Mutating a nanobody against a SnoaL-like domain-containing protein

The target is a SnoaL-like domain-containing protein from Betaproteobacteria: MASSPDSTYARQIGTYLQALERGDVAAICALFAPDAQIHSPFLGWMAPAPFFEKVAAASGQSRITPIDICVSITGARRATGYFVYDWGLKDGSVVTFECVDVFEFDEAGLIERMKIVYDTHPVRDAVGDKYA

The starting binder is this nanobody, numbered sequentially along its chain: QVQLVESGGGLVQAGGSLRLSCAASGYTDSIIIMGWFRQAPGKEREGVAAMNLEYGTTLYADSVKGRFTISRDKGKNTVYLQMDSLKPEDTATYYCAAGLKRLRITGYSHWGQGTQVTVSS

In silico complex, binder last:
Amino acid sequence: MASSPDSTYARQIGTYLQALERGDVAAICALFAPDAQIHSPFLGWMAPAPFFEKVAAASGQSRITPIDICVSITGARRATGYFVYDWGLKDGSVVTFECVDVFEFDEAGLIERMKIVYDTHPVRDAVGDKYA
Amino acid sequence: QVQLVESGGGLVQAGGSLRLSCAASGYTDSIIIMGWFRQAPGKEREGVAAMNLEYGTTLYADSVKGRFTISRDKGKNTVYLQMDSLKPEDTATYYCAAGLKRLRITGYSHWGQGTQVTVSS
Repeated sequence: MASSPDSTYARQIGTYLQALERGDVAAICALFAPDAQIHSPFLGWMAPAPFFEKVAAASGQSRITPIDICVSITGARRATGYFVYDWGLKDGSVVTFECVDVFEFDEAGLIERMKIVYDTHPVRDAVGDKYA
Repeated sequence: QVQLVESGGGLVQAGGSLRLSCAASGYTDSIIIMGWFRQAPGKEREGVAAMNLEYGTTLYADSVKGRFTISRDKGKNTVYLQMDSLKPEDTATYYCAAGLKRLRITGYSHWGQGTQVTVSS
């Protein structure tokens, strides 16, 4: 099937979620453009590699349940992923997030910007400076 | 209020099996994650297995993967920990834990009293 840009974006997000579940930092980063930036309320803007290295360093086993992938009705190179992230930590505890991430893509179909929309404030308070 | 009661602990020979149960009571409709932790004397408490009750996903610590299985009784708020191929290093007090639904983020908020598992060589 010939790919529309929207089907390419949905496919890239699906691949991202599978790699995130595995904790495969290299596979995740391969989806991002060289100058890509990730925004989280906790860490601000960061390049993908240092961001996902921090996540992997704190993680044990994780599971991701995709809920939906939505594409832009405006024609923008943008899509969203809505999923549940059962995030296992090194000590075996689990924190469950309902996540919404907004992805913006370059002309080649690589992620150039990802915004984590939901505030992780309750998790930051519980884990303190574990990411520091 | 949610209350968690563990049962099924005991003394077993190495290589043997035990099945732990955790029954949840009270306002259980809001429970979305349940799990098992253990603590041996002189060690920190560690998580060994967890289940997201909304989606059925399971997570295991590396030390028990392939030997322990978490499961649930679908008509009830009871989870089980089937522990096979037990080793002396599995000796610990085992605790059930539950997390109640929140809008975005759920961690463990309720804990049982614990049940002792002792594995002799």

Every structure and binding outcome here comes from computation rather than experiment.

1. Imagine changing our template, the starting binder, by L to K at position 103 and I to L at position 105. How would affinity compare? It is predicted to be far lower, with no reliable bound pose. Binder L103 has no steady partner, whereas I105 rests against target V95 and F97. Leucine may fit that hydrophobic patch poorly, but the lysine could also be responsible.

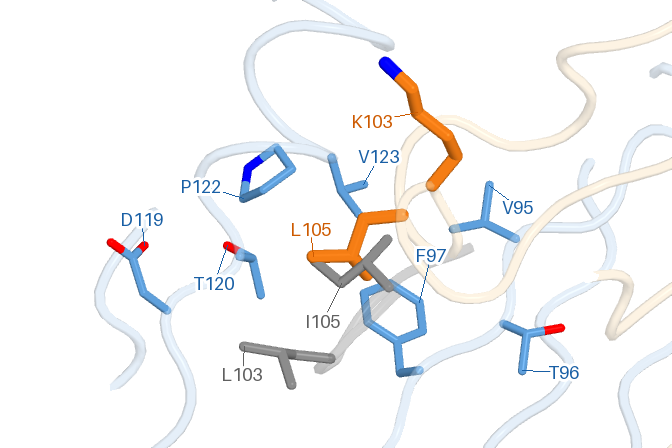
I to L at position 105 and L to K at position 103, overlaid on the template's pose, with old side chains gray, new ones orange and target residues, including V95, F97 and D119, blue. Dashes in these pictures mark polar contacts in a single prediction; only those that persist from model to model count as bonds in the text.

2. Suppose I claim that T to E at position 58 with T to Y at position 106 improves binding. Do you agree? You should disagree: predicted binding is far worse, and the candidate cannot be placed confidently. Binder T58 and T106 make backbone hydrogen bonds to target R63 and T96, respectively. Added charge or a bulky ring might keep those chains apart.

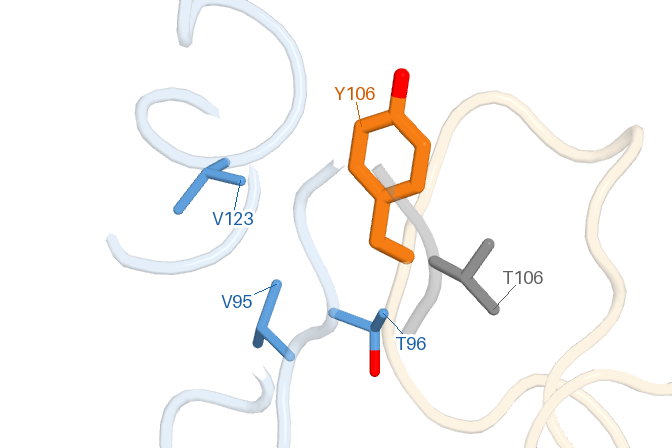
T to Y at position 106, overlaid on the template's pose beside target V95, T96 and V123.

3. Should we expect a boost from T to D at position 57 with T to Y at position 106? No, expect a steep decline and an uncertain pose. Binder T57 lies against target R63 and hydrogen-bonds to D86, which could repel an aspartate. Y106, shared with the previous candidate, is also suspect.

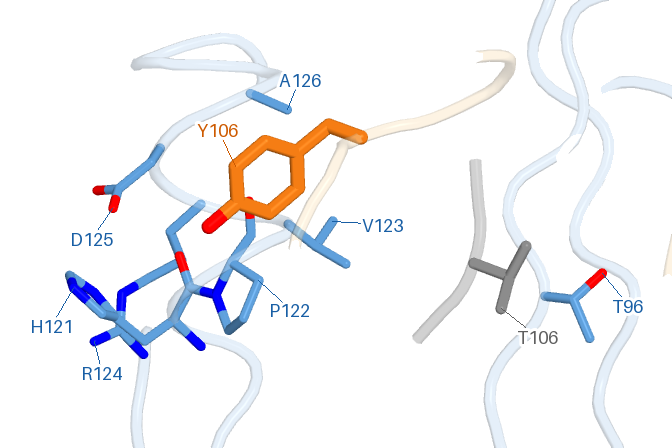
T to Y at position 106, overlaid on the template's pose near target T96, P122 and V123.

4. How would affinity compare after T to N at position 57 and R to G at position 104? It is predicted to be higher. Binder N57 keeps the contacts with target R63 and D86 and adds a hydrogen bond to T65. Binder R104 leans on target D119, while G104 only grazes T96, F97 and D119. The amide's reach or glycine's flexibility could explain the gain. Both mutations enter the template.

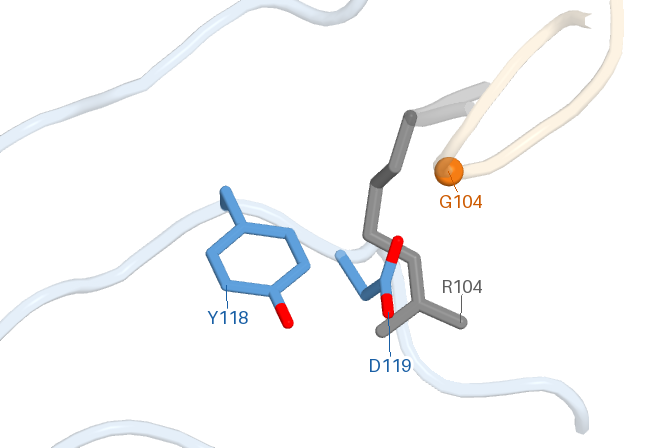
R to G at position 104 near target Y118 and D119, with the old binder overlaid on the new pose.

5. Would you agree that Y to D at position 108 makes a better binder? The prediction says it is far worse. Binder Y108 covers target V94, but D108 finds no lasting partner. The pose shifts: binder F37 meets target G92, and binder I105 loses target F97. A short, charged side chain probably suits this hydrophobic spot poorly.

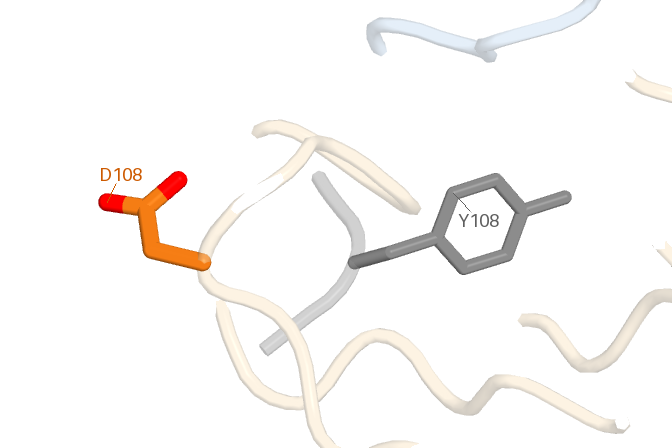
Y to D at position 108, with the old binder overlaid on the new pose and no target residue near enough to draw.

6. Should N to T at position 57 with Y to F at position 108 strengthen binding? No, expect a decline. Binder F108 still touches target V94, while binder T57 keeps target R63 and D86 but loses the hydrogen bond to T65. That loss is a plausible cause, though tyrosine's missing hydroxyl may matter too.

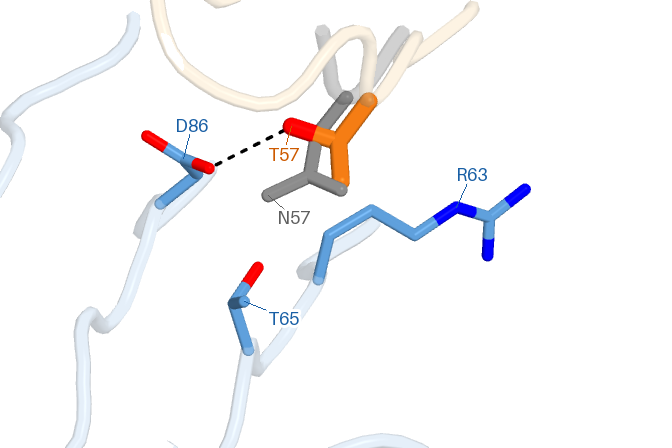
N to T at position 57, with target R63, T65 and D86.

7. Picture the template with only L to R at position 103. Where does affinity go? Up, in the prediction. Binder L103 merely brushes target H121 and R124; R103 settles against H121 and forms a salt bridge with target D119. These gains apparently outweigh the nearby positive charge of R124. This candidate becomes the template.

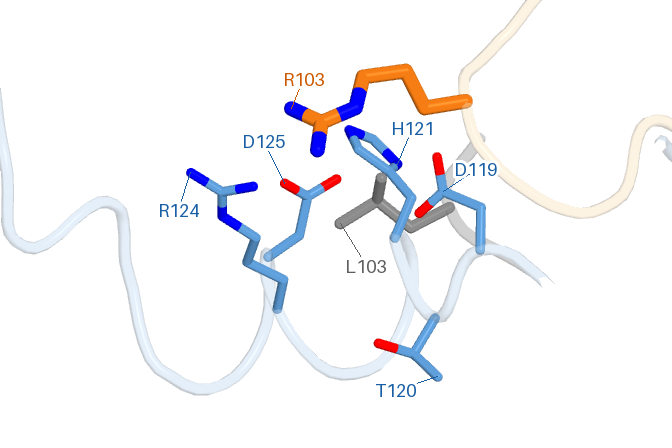
L to R at position 103, with target D119, H121 and R124.

8. Say I claim that I to W at position 33 with R to N at position 103 binds better. Agree or disagree? Disagree; computed binding is far worse, with no dependable pose. Asparagine cannot keep binder R103's salt bridge to target D119, and tryptophan may crowd target V94, where binder I33 sits. Either could account for the drop.

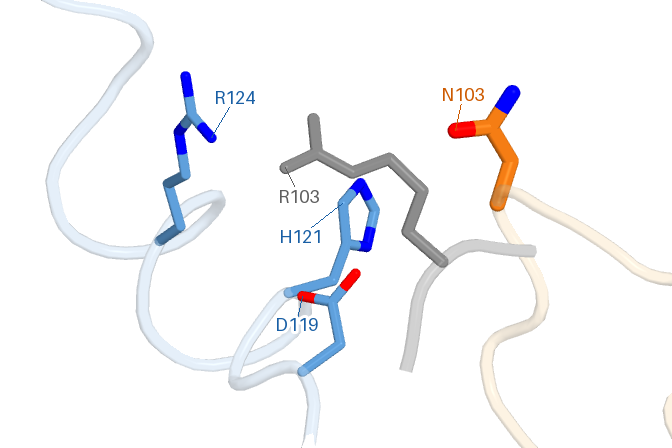
R to N at position 103, overlaid on the template's pose beside target D119, H121 and R124.

9. Can we expect a gain from N to I at position 52 with G to F at position 107? No, expect a large loss, with the placement unresolved. Binder N52 hydrogen-bonds to target D86 and T96, which an isoleucine side chain cannot do. Binder G107 skims target V94 and V95, where a rigid ring might fit badly.

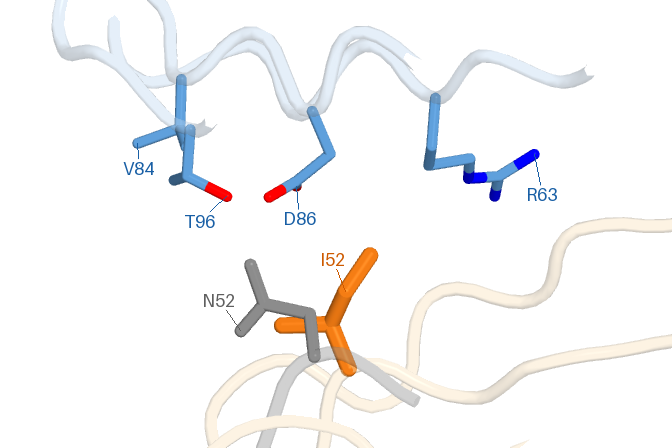
N to I at position 52, with target R63, V84, D86 and T96.

10. Imagine N to R at position 57 together with T to I at position 106. How does affinity compare? The modelled affinity is higher. Binder R57 gives up the hydrogen bond to target D86, keeps the one to T65, and adds a salt bridge to E21 and a hydrogen bond to the I64 backbone. It still lies along target R63, despite their like charges. Binder I106 retains threonine's backbone pairing and packing with target T96. The new contacts point to arginine without proving its share, and both mutations join the template.

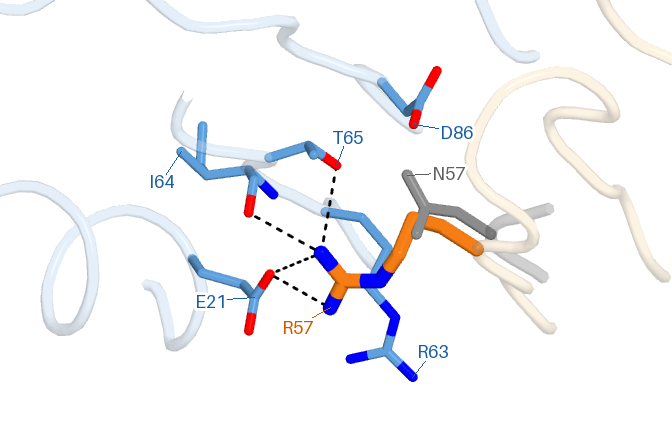
N to R at position 57, with target E21, R63, I64, T65 and D86.

11. Would you accept that R to Y at position 57 with I to V at position 106 is an improvement? You should not: predicted binding is far worse, and no trustworthy pose emerges. Tyrosine cannot replace binder R57's salt bridge to target E21, and valine offers target T96 less surface. Both changes may contribute.

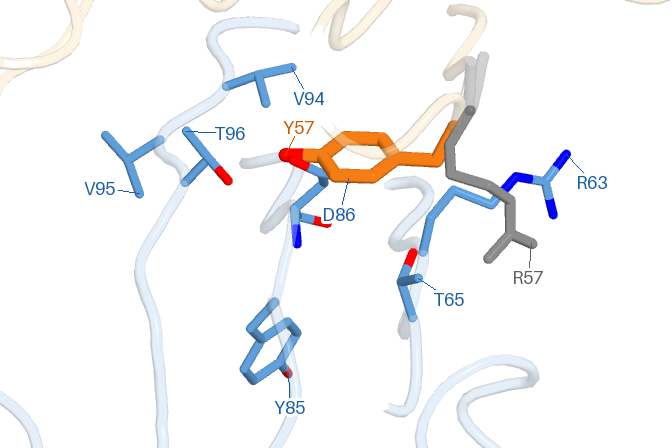
R to Y at position 57, overlaid on the template's pose near target R63, T65 and D86.

12. Should L to M at position 59 boost binding? No, expect about the same. Binder M59 keeps leucine's contacts with target S62, R63, D86 and V94 and also reaches Q61. Either hydrophobic side chain seems adequate, and the template keeps L59.

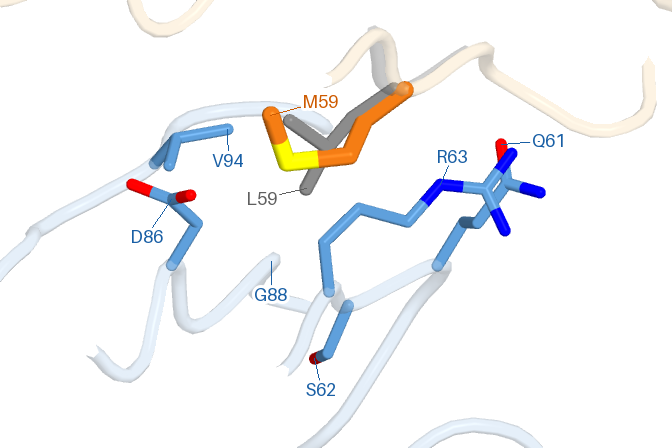
L to M at position 59, with target Q61, S62, R63, D86 and V94.

13. What happens to affinity with I to P at position 33 and I to V at position 106? It is predicted to fall. Binder position 33 swaps a faint contact with target V94 for one with T96. Binder V106 keeps the backbone hydrogen bond to T96 but loses the packing, while binder I32 now meets T96. Binder A50 and L59 also leave target V94, and binder R103 stops resting on target D119. Either mutation might drive this loosening.

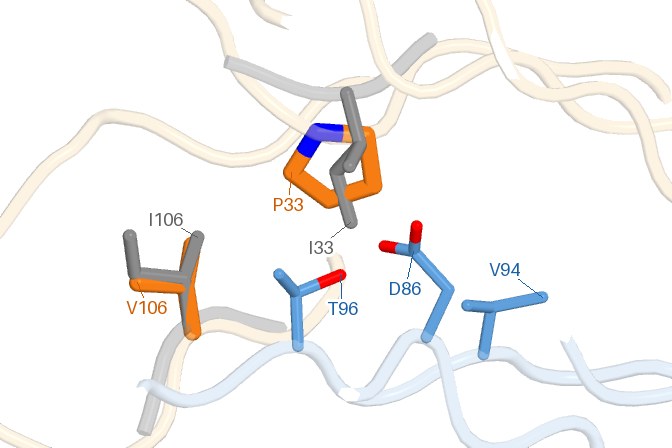
I to V at position 106 and I to P at position 33, with target D86, V94 and T96.

14. Suppose I say that N to G at position 52 with G to K at position 104 beats the template. Do you agree? The computation disagrees, giving far worse binding and no convincing pose. Glycine removes the binder side chain that hydrogen-bonds to target D86. Lysine may constrain the loop where binder G104 passes lightly over target D119 and P122, but the two effects cannot be separated.

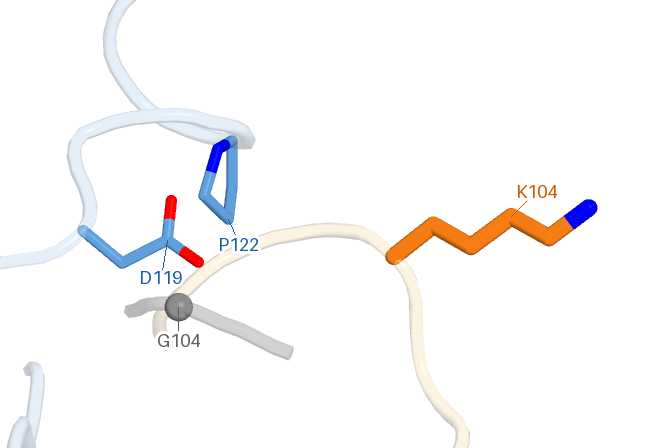
G to K at position 104, overlaid on the template's pose beside target D119 and P122.

15. Should we expect tighter binding from I to V at position 33 with G to L at position 107? No, expect little change. Binder V33 grazes target T96 instead of V94, and binder L107 sits against target V95, which glycine only skims. Binder I105 gains target T120, while binder A50 and L59 lose target V94. Gains and losses may cancel, and the template stands.

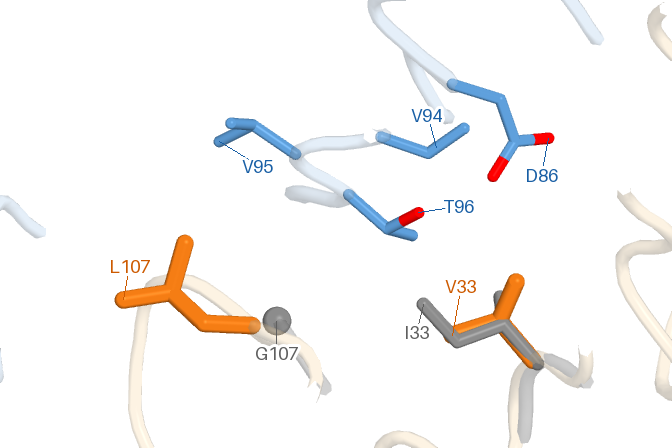
G to L at position 107 and I to V at position 33, with target V94, V95 and T96.

The best design is candidate 10, which carries R57, R103, G104 and I106 and is predicted to bind far better than the start, with a confidently modelled interface: QVQLVESGGGLVQAGGSLRLSCAASGYTDSIIIMGWFRQAPGKEREGVAAMNLEYGRTLYADSVKGRFTISRDKGKNTVYLQMDSLKPEDTATYYCAAGLKRRGIIGYSHWGQGTQVTVSS

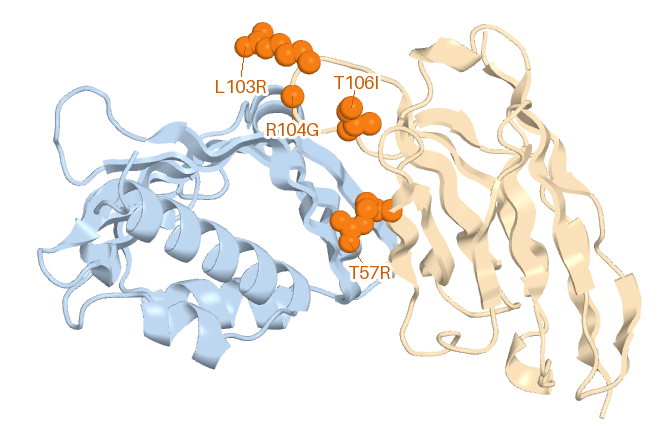
The final complex, with the target pale blue, the binder pale orange and side chains that differ from the start as orange spheres.

So what does this target want? The predictions favor binder arginines at 57 and 103, paired with target E21 and D119, though only the gain at 103 is isolated by a single mutation. They favor a polar N52 facing target D86, and hydrophobic cover along the target's strands: binder Y55 on target T65, I67 and V84, binder I105 on target V95 and F97, binder Y108 on target V94, and leucine or methionine at binder position 59. Backbone hydrogen bonds join binder G47, T58, Y60 and I106 to target D91, R63, Q61 and T96, respectively.

The predictions argue most directly against aspartate at binder position 108. Less certainly, because these mutations come in pairs, they disfavor aspartate or tyrosine at 57, tyrosine or valine at 106, tryptophan or proline at 33, and replacing the binder's N52, G104 or I105.